# Antibody recognition of a KOW domain-containing protein

The target was a KOW domain-containing protein from Alicyclobacillaceae.

Target sequence: MRIRSTPQPLHIGDSVTVYTTGSGPGNQGLTGIILRKSDKSLSIGLFPIGTPPIQSGQIIHGPIVAIATIFISHITTVIQRIS

Starting antibody Fv, numbered sequentially along each chain: VH: EVQLVQSGAEVKKPGASVKVSCKASGYTFTYHNLYWVRQAPGQGLEWIGEIAAETGAANFNEKFKSRATLTVDTSTSTAYLELSSLRSEDTAVYYCARGRRAGYWGQGTLVTVSS VL: DIQMTQSPSSLSASVGDRVTITCKASQNIYALLAWFQQKPGKAPKGLIYSASSLYSGVPSRFSGSGSGTDFTLTISSLQPEDFATYYCQQTLYAPYTFGQGTKVEIK

Folding the sequences together gives this model.
Amino acid sequence: MRIRSTPQPLHIGDSVTVYTTGSGPGNQGLTGIILRKSDKSLSIGLFPIGTPPIQSGQIIHGPIVAIATIFISHITTVIQRIS
Amino acid sequence: EVQLVQSGAEVKKPGASVKVSCKASGYTFTYHNLYWVRQAPGQGLEWIGEIAAETGAANFNEKFKSRATLTVDTSTSTAYLELSSLRSEDTAVYYCARGRRAGYWGQGTLVTVSS
Amino acid sequence: DIQMTQSPSSLSASVGDRVTITCKASQNIYALLAWFQQKPGKAPKGLIYSASSLYSGVPSRFSGSGSGTDFTLTISSLQPEDFATYYCQQTLYAPYTFGQGTKVEIK
């Protein structure tokens, strides 16, 4: 698997893993599909608990089982698979 | 350029199985899921399932789950759909397509099930 | 399963007409909707993904709009090569269901 070393725009419908600051599930990575983005937040349709982070040979999509809205100020890393 | 090339048409009797291949080229095979869609004569499109080319993990429309098997061979960049216990209503063109953004489709494989 | 309902089921129009096809989802799919064109005997061809983004090489007369449950494909000036059946597909939750299709016939 190849992960892009330069930033690229995030689009609605992209599969991503998002890491956040603080306690909670974001520090282990939240994997899912971008549903909506705004100036201050990113909403992700989350795949089931146990879905591997994108950075290693995992299924990039699955059923969305929850929606997480993440404040952009709390995001440390976004991983997405390049084409 | 991305290409998905499928195996040729098949004629089968009810109760038999069919295995359709989809050979991919022009991209890194393991980076994208493949899904399968079928179209009965004169009908719309029906999603069958998908497979992660890297892991072999598959996800199915419940309608087909008991009869369908999806596999990949990463050494040949080829995906396979096997459908068992064929019925006349399984007569359709079967397509493979690349990923959630199905912009790239195979040419289709006609499977005819008749006695 | 998410049901996708297209309207109309068929239409006839003249070259140069503006054509509008609608697609309604049975639940919120955000903007995760694709449009496809299929000519007789051919595989479907992707036109639009994520509701409004054109695939590379698709003529600019094709456009898509909508979010939530109501989506529209518009052909601004119908051309003879646009004779085809058009399908929408939701890409939010598996099974990734298609609409029943809209057949566009050129007079």
């Amino acid at each position: 698997m190849r992960i892009r070393s330069t930033p690229q725009p995030l689009h609605i419908g992209d599969s991503v893993t998002v890491y956040t600051t603080g306690s909670g599930p974001g520090n282990q990575g939240l994997t899912g599909i971008i549903l909506r983005k705004s100036d201050k937040s990113l909403s992700i349709g989350l795949f089931p608990i146990g879905t591997p982070p994108i950075q290693s040979g995992q299924i990039i999509h699955g059923p969305i089982v929850a929606i997480a809205t993440i404040f952009i100020s709390h995001i440390t890393t976004v991983i997405q698979r390049i084409s | 350029e991305v290409q998905l090339v499928q195996s040729g048409a098949e004629v089968k009797k009810p109760g038999a199985s069919v295995k359709v291949s989809c050979k991919a080229s022009g991209y890194t095979f393991t980076y994208h899921n493949l899904y399968w869609v079928r179209q009965a004569p004169g009908q719309g499109l029906e999603w069958i399932g998908e497979i992660a080319a890297e892991t072999g993990a598959a996800n199915f429309n419940e309608k087909f789950k008991s009869r369908a098997t999806l596999t990949v061979d990463t050494s040949t960049s080829t995906a396979y759909l096997e459908l068992s216990s064929l019925r006349s209503e399984d007569t359709a063109v079967y397509y493979c397509a690349r990923g959630r953004r199905a912009g790239y489709w195979g040419q289709g494989t006609l499977v005819t099930v008749s006695s | 399963d998410i049901q996708m309902t297209q309207s109309p089921s068929s239409l006839s129009a003249s070259v140069g007409d503006r054509v509008t096809i609608t697609c309604k989802a049975s639940q919120n799919i955000y903007a995760l909707l694709a449009w496809f064109q299929q000519k007789p005997g051919k595989a479907p061809k992707g036109l639009i993904y994520s509701a409004s983004s054109l695939y590379s090489g698709v003529p600019s007369r094709f456009s898509g709009s909508g979010s939530g449950t109501d989506f529209t494909l518009t052909i601004s000036s119908l051309q003879p090569e646009d004779f085809a059946t058009y399908y929408c597909q939701q890409t939010l939750y598996a099974p990734y269901t298609f609409g029943q299709g809209t057949k566009v016939e050129i007079k």

All structures and changes in binding were computed predictions, and none was checked by experiment.

Step 1. The starting Fv, the first template, received heavy-chain T30V and light-chain Y30D/L92V. T30 had grazed target R81, Y30 had rested on target L35 and I67, and L92 on target I64. With these mutations in place, the binder was predicted to fall far short of the template. No reliable pose emerged. Putting a charge against an aliphatic patch may have been costly, though the mutations were not separated.

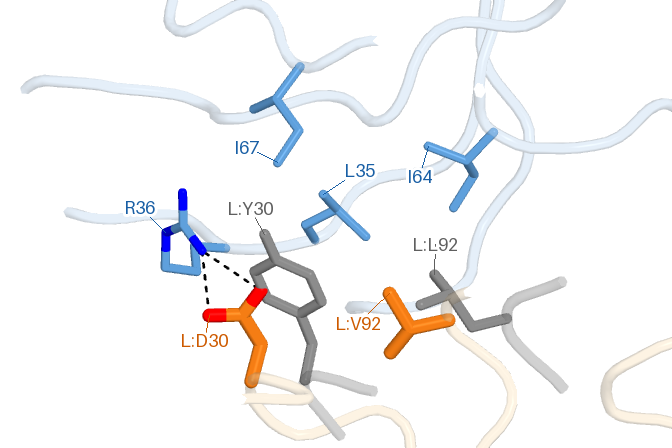
Light-chain Y30D/L92V near target L35, I64 and I67, with old side chains gray, new ones orange and target residues blue. The close-ups each come from a single predicted structure, whose polar contacts are dashed; only those that persist from model to model count as bonds in the text.

Step 2. Heavy-chain Y31I was paired with light-chain Y96F. Y31 had made a backbone hydrogen bond to target R81, and Y96 had brushed target H61 and G62. Under these mutations, the modelled interface became neither stronger nor weaker, and the template stood. I31 kept the hydrogen bond, which needed no particular side chain, and F96 still skimmed H61.

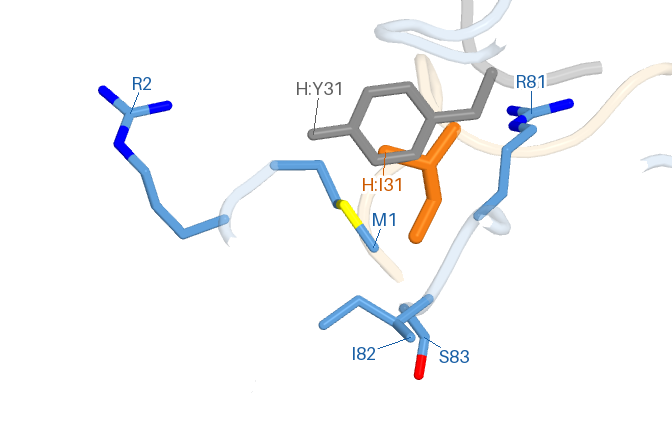
Heavy-chain Y31I near target R81, I82 and S83.

Step 3. Heavy-chain E54D joined light-chain A94P/Y96F. E54 had touched target G57 and bonded to its backbone, A94 had lacked a steady contact, and Y96 had brushed target H61 and G62. The prediction was enhanced binding, and this became the template. In a shifted pose, D54 formed a salt bridge with target R81 and a hydrogen bond to target S56, while P94 and F96 lay against H61. Charge pairing and ring packing plausibly both contributed.

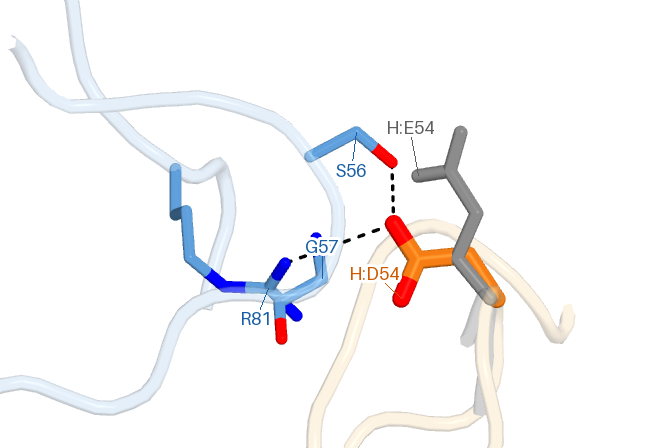
Heavy-chain E54D near target S56, G57 and R81, with the old binder laid onto the new pose.

Step 4. Heavy-chain D54Y/A58F/R101N was combined with light-chain Y30S. D54 had engaged target S56 and R81, A58 had grazed target I59, R101 had met target H11 and D14, and Y30 had covered target L35. With these in place, the computed binder badly underperformed the template. It had no dependable pose, perhaps because two salt bridges and an aromatic contact were removed together.

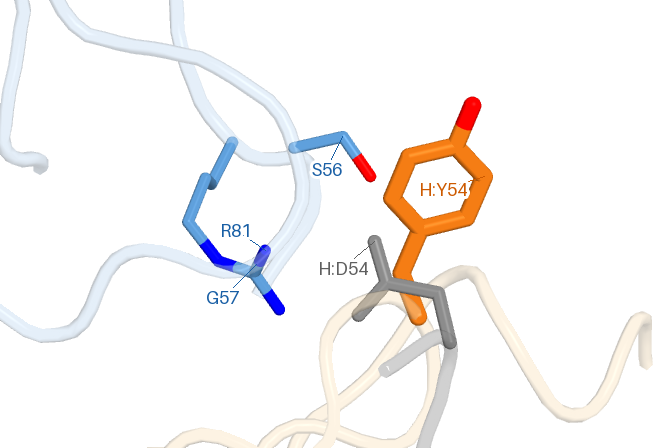
Heavy-chain D54Y near target S56, G57 and R81, with the variant laid onto the earlier pose.

Step 5. Heavy-chain H32P accompanied light-chain L32Y/Y93F. H32 had touched target S83, and L32 target I12, G13 and I33. Y93 had lain on target H61 and P63 and bonded to the I64 backbone. Under these mutations, predicted binding became much weaker. No pose was trustworthy, so crowding by tyrosine, strain from proline and the missing hydroxyl remained only possible causes.

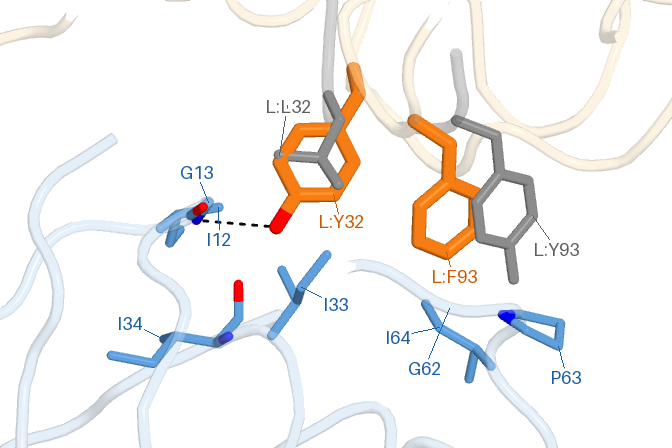
Light-chain L32Y/Y93F near target I12, G13, I33, P63 and I64.

Step 6. Heavy-chain Y31R was tried with light-chain L32A. Y31 had contacted target I82 and the S83 backbone, and L32 had sat against target I12, G13 and I33. The calculation indicated sharply reduced binding and gave no convincing pose. Arginine may have been repelled by nearby target arginines, while alanine offered little hydrophobic surface.

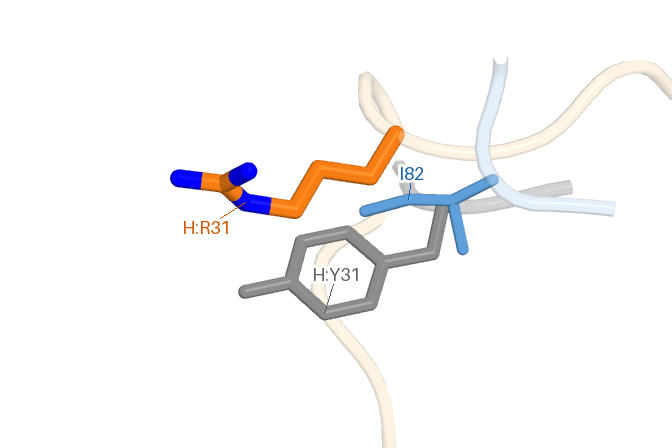
Heavy-chain Y31R beside target I82.

Step 7. Heavy-chain L34I/R101W was combined with light-chain A31L/S53D. Only R101 had made steady contacts, touching target H11 and pairing with target D14. With these in place, the binder was predicted to outbind the template, which it replaced. W101 and light-chain L31 both settled on target I12, and W101 bonded to its backbone. I34 and D53 stayed out of contact, while heavy-chain R100 gained hydrogen bonds to target S83. Burying I12 probably helped outweigh the lost salt bridge.

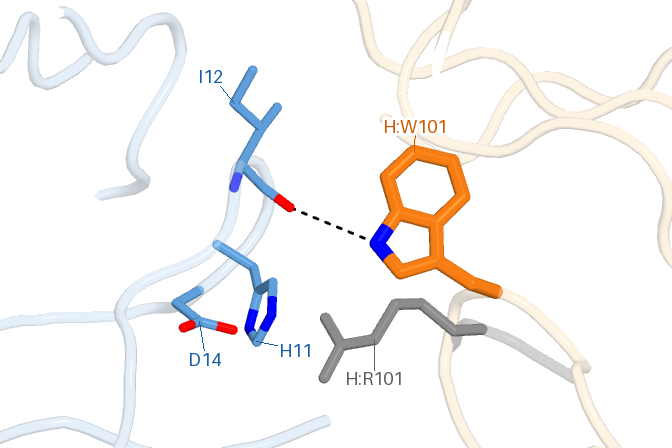
Heavy-chain R101W near target H11, I12 and D14.

Step 8. The mutations were heavy-chain A53P/W101Y. A53 had made no lasting contact, whereas W101 had covered target I12 and bonded to its backbone. Under this pair, the modelled interface became weaker, and the template was kept. Y101 lay on target H11 instead, and heavy-chain R100 lost its bond to target H61. The indole apparently suited I12 better, although P53, still out of contact, could have altered its loop.

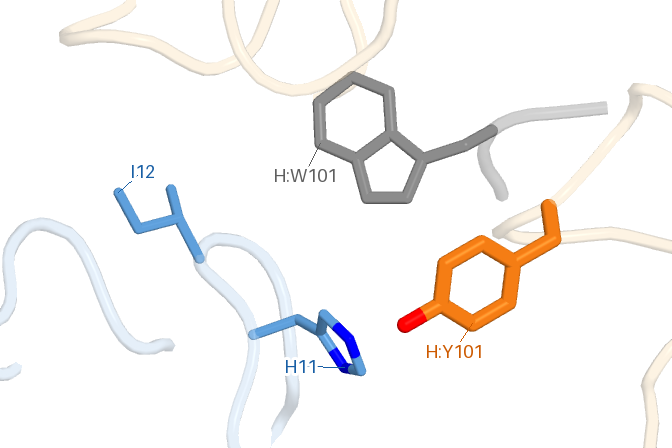
Heavy-chain W101Y near target H11 and I12.

Step 9. Light-chain S50Q/Y93L came next. S50 had touched target I12, while Y93 had rested on target H61 and I64 and bonded to the I64 backbone. The predicted effect was a large loss of binding. Q50 still met I12, but L93 reached only target G62. Losing tyrosine's ring and hydrogen bond seemed the likelier cause.

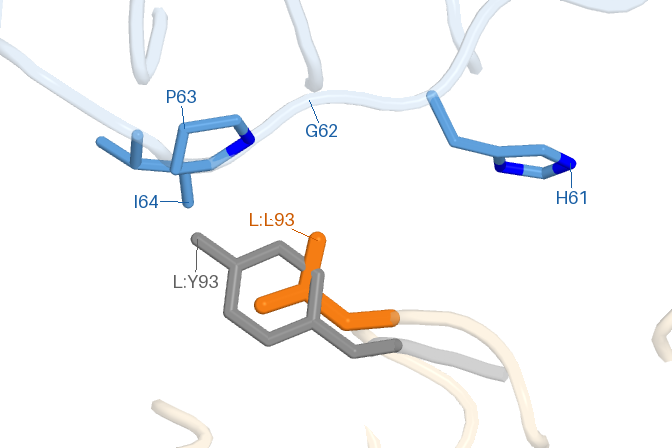
Light-chain Y93L near target H61, G62, P63 and I64.

Step 10. Heavy-chain Y31N/A58T replaced a tyrosine lying on target R2 and R4 and an alanine grazing target I59. With these in place, the binder roughly matched the template in the prediction and was not adopted. N31 only skimmed target I82, and T58 remained marginal at I59. As in step 2, the ring at position 31 seemed dispensable.

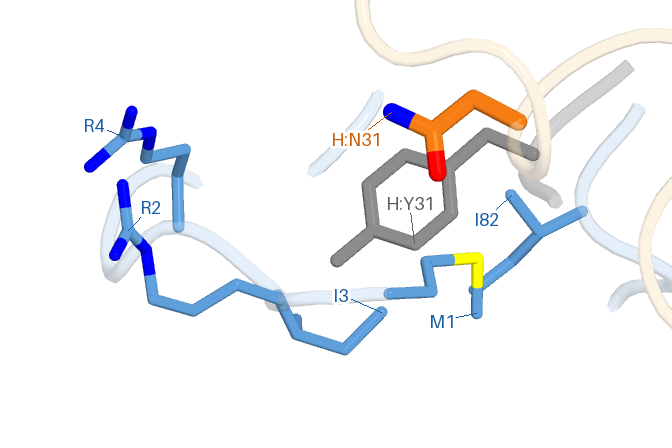
Heavy-chain Y31N near target R2, R4 and I82.

Step 11. Heavy-chain N33R/I51W/N59S joined light-chain Y30F. N33 had contacted target S83, I51 and N59 had brushed target I59 and H61 respectively, and Y30 had covered target L35 and I67. Under these mutations, computed binding became far weaker. No credible pose remained to explain why, though arginine and tryptophan may have been too bulky.

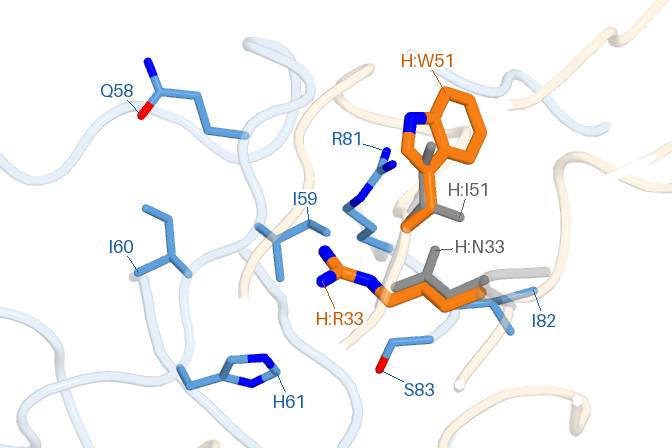
Heavy-chain N33R/I51W near target I59, H61 and S83, with the variant laid onto the earlier pose.

Step 12. Heavy-chain Y35W/E50L accompanied light-chain L32I/P94R. Y35 had grazed target S83, and E50 had touched target I59 and bonded to H61. L32 had rested on target I12, and P94 on H61. The prediction was greatly reduced binding. The pose moved, leaving W35 and L50 without steady contacts, while I32 met target I12 and G13 and R94 bonded to the H61 backbone. Heavy-chain R100 also lost its bond to H61, so disruption around that histidine was a likely cause.

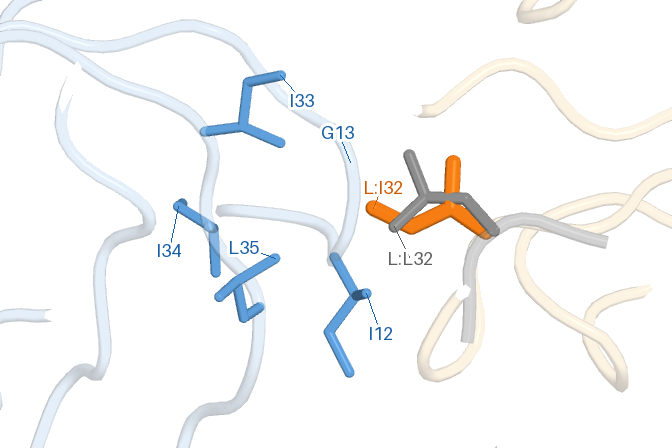
Light-chain L32I near target I12, G13 and I33.

Step 13. Heavy-chain Y31D was paired with light-chain Y55W. Y31 had lain on target R2 and R4, and Y55 had made no steady contact. With both in place, the binder was expected to outbind the template, and it took over that role. D31 formed a salt bridge with R4, W55 stayed out of contact, and light-chain L31 gained target R36. Charge complementarity was the probable reason, consistent with the indifferent isoleucine and asparagine variants and the poor arginine variant at heavy-chain 31.

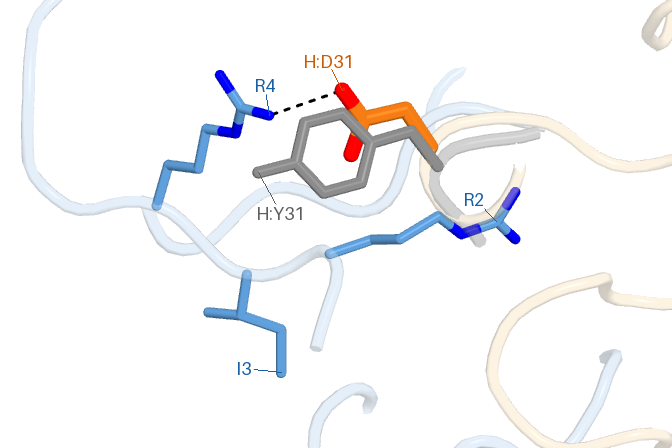
Heavy-chain Y31D near target R2 and R4.

Step 14. Heavy-chain D31Y/D54W was combined with light-chain L31A. The aspartates had paired with target R4 and R81 respectively, and L31 had touched target I12 and R36. Under these mutations, the predicted interface became much weaker. In a displaced pose, Y31 met target I82, W54 lay on target G57 and R81, and A31 scarcely reached I12. Aromatic packing apparently could not replace two salt bridges and the leucine contacts.

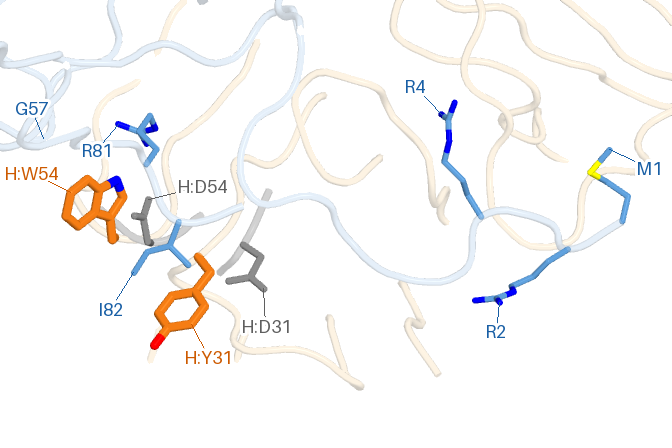
Heavy-chain D31Y/D54W near target R4, G57, R81 and I82.

Step 15. Heavy-chain H32Y/T55S/R100K joined light-chain F96Y. H32 had grazed target I82, T55 had bonded to the target G57 backbone, and F96 had rested on target H61. R100 had hydrogen-bonded to target G13, H61 and S83. The calculation pointed to a steep drop in binding. Y32 lay on I82 and S83, and S55 preserved its bond, but Y96 left H61 and K100 bonded only to G13. Lysine probably could not reproduce the guanidinium's network.

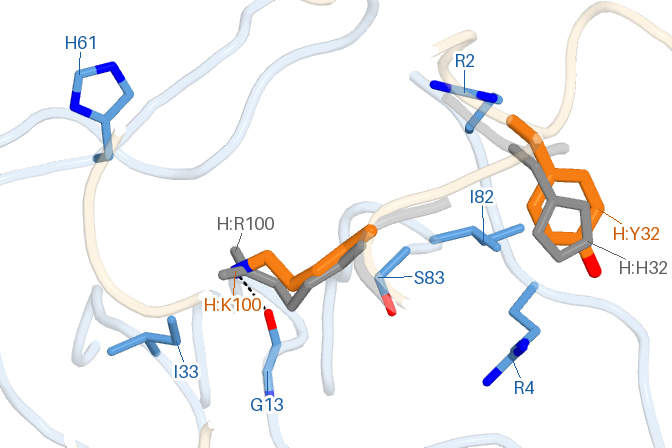
Heavy-chain R100K/H32Y near target G13, H61, I82 and S83.

The best design was that of step 13, predicted to bind far better than the start. It carried heavy-chain Y31D/L34I/E54D/R101W and light-chain A31L/S53D/Y55W/A94P/Y96F.

Its sequence was: VH: EVQLVQSGAEVKKPGASVKVSCKASGYTFTDHNIYWVRQAPGQGLEWIGEIAADTGAANFNEKFKSRATLTVDTSTSTAYLELSSLRSEDTAVYYCARGRWAGYWGQGTLVTVSS VL: DIQMTQSPSSLSASVGDRVTITCKASQNIYLLLAWFQQKPGKAPKGLIYSASDLWSGVPSRFSGSGSGTDFTLTISSLQPEDFATYYCQQTLYPPFTFGQGTKVEIK

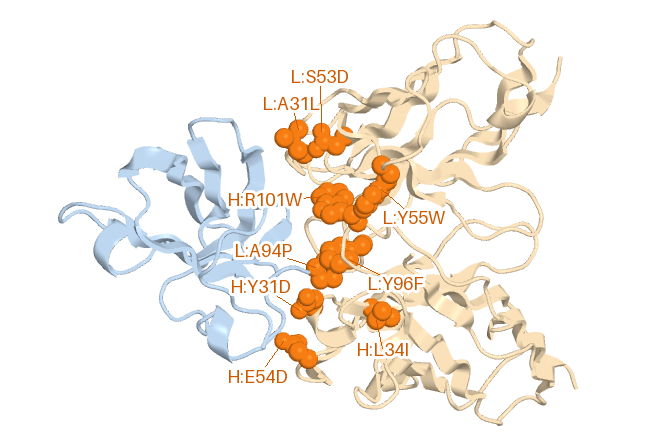
The final complex, with the target pale blue, the binder pale orange and side chains that differ from the start as orange spheres.

The predictions favored aspartates at heavy-chain 31 and 54, facing target R4 and R81, and hydrophobic cover for target I12 from heavy-chain W101 and light-chain L31 and L32. Around target H61, they favored hydrogen bonds from heavy-chain E50 and R100, the latter also reaching target G13 and S83, and rings at light-chain Y93, P94 and F96. Light-chain Y30 covered target L35 and I67. They disfavored variants with arginine at heavy-chain 31, aromatics at heavy-chain 54, lysine at heavy-chain 100, or replacements at light-chain 30, 32 and 93. Because mutations always came in groups, each preference remained an inference.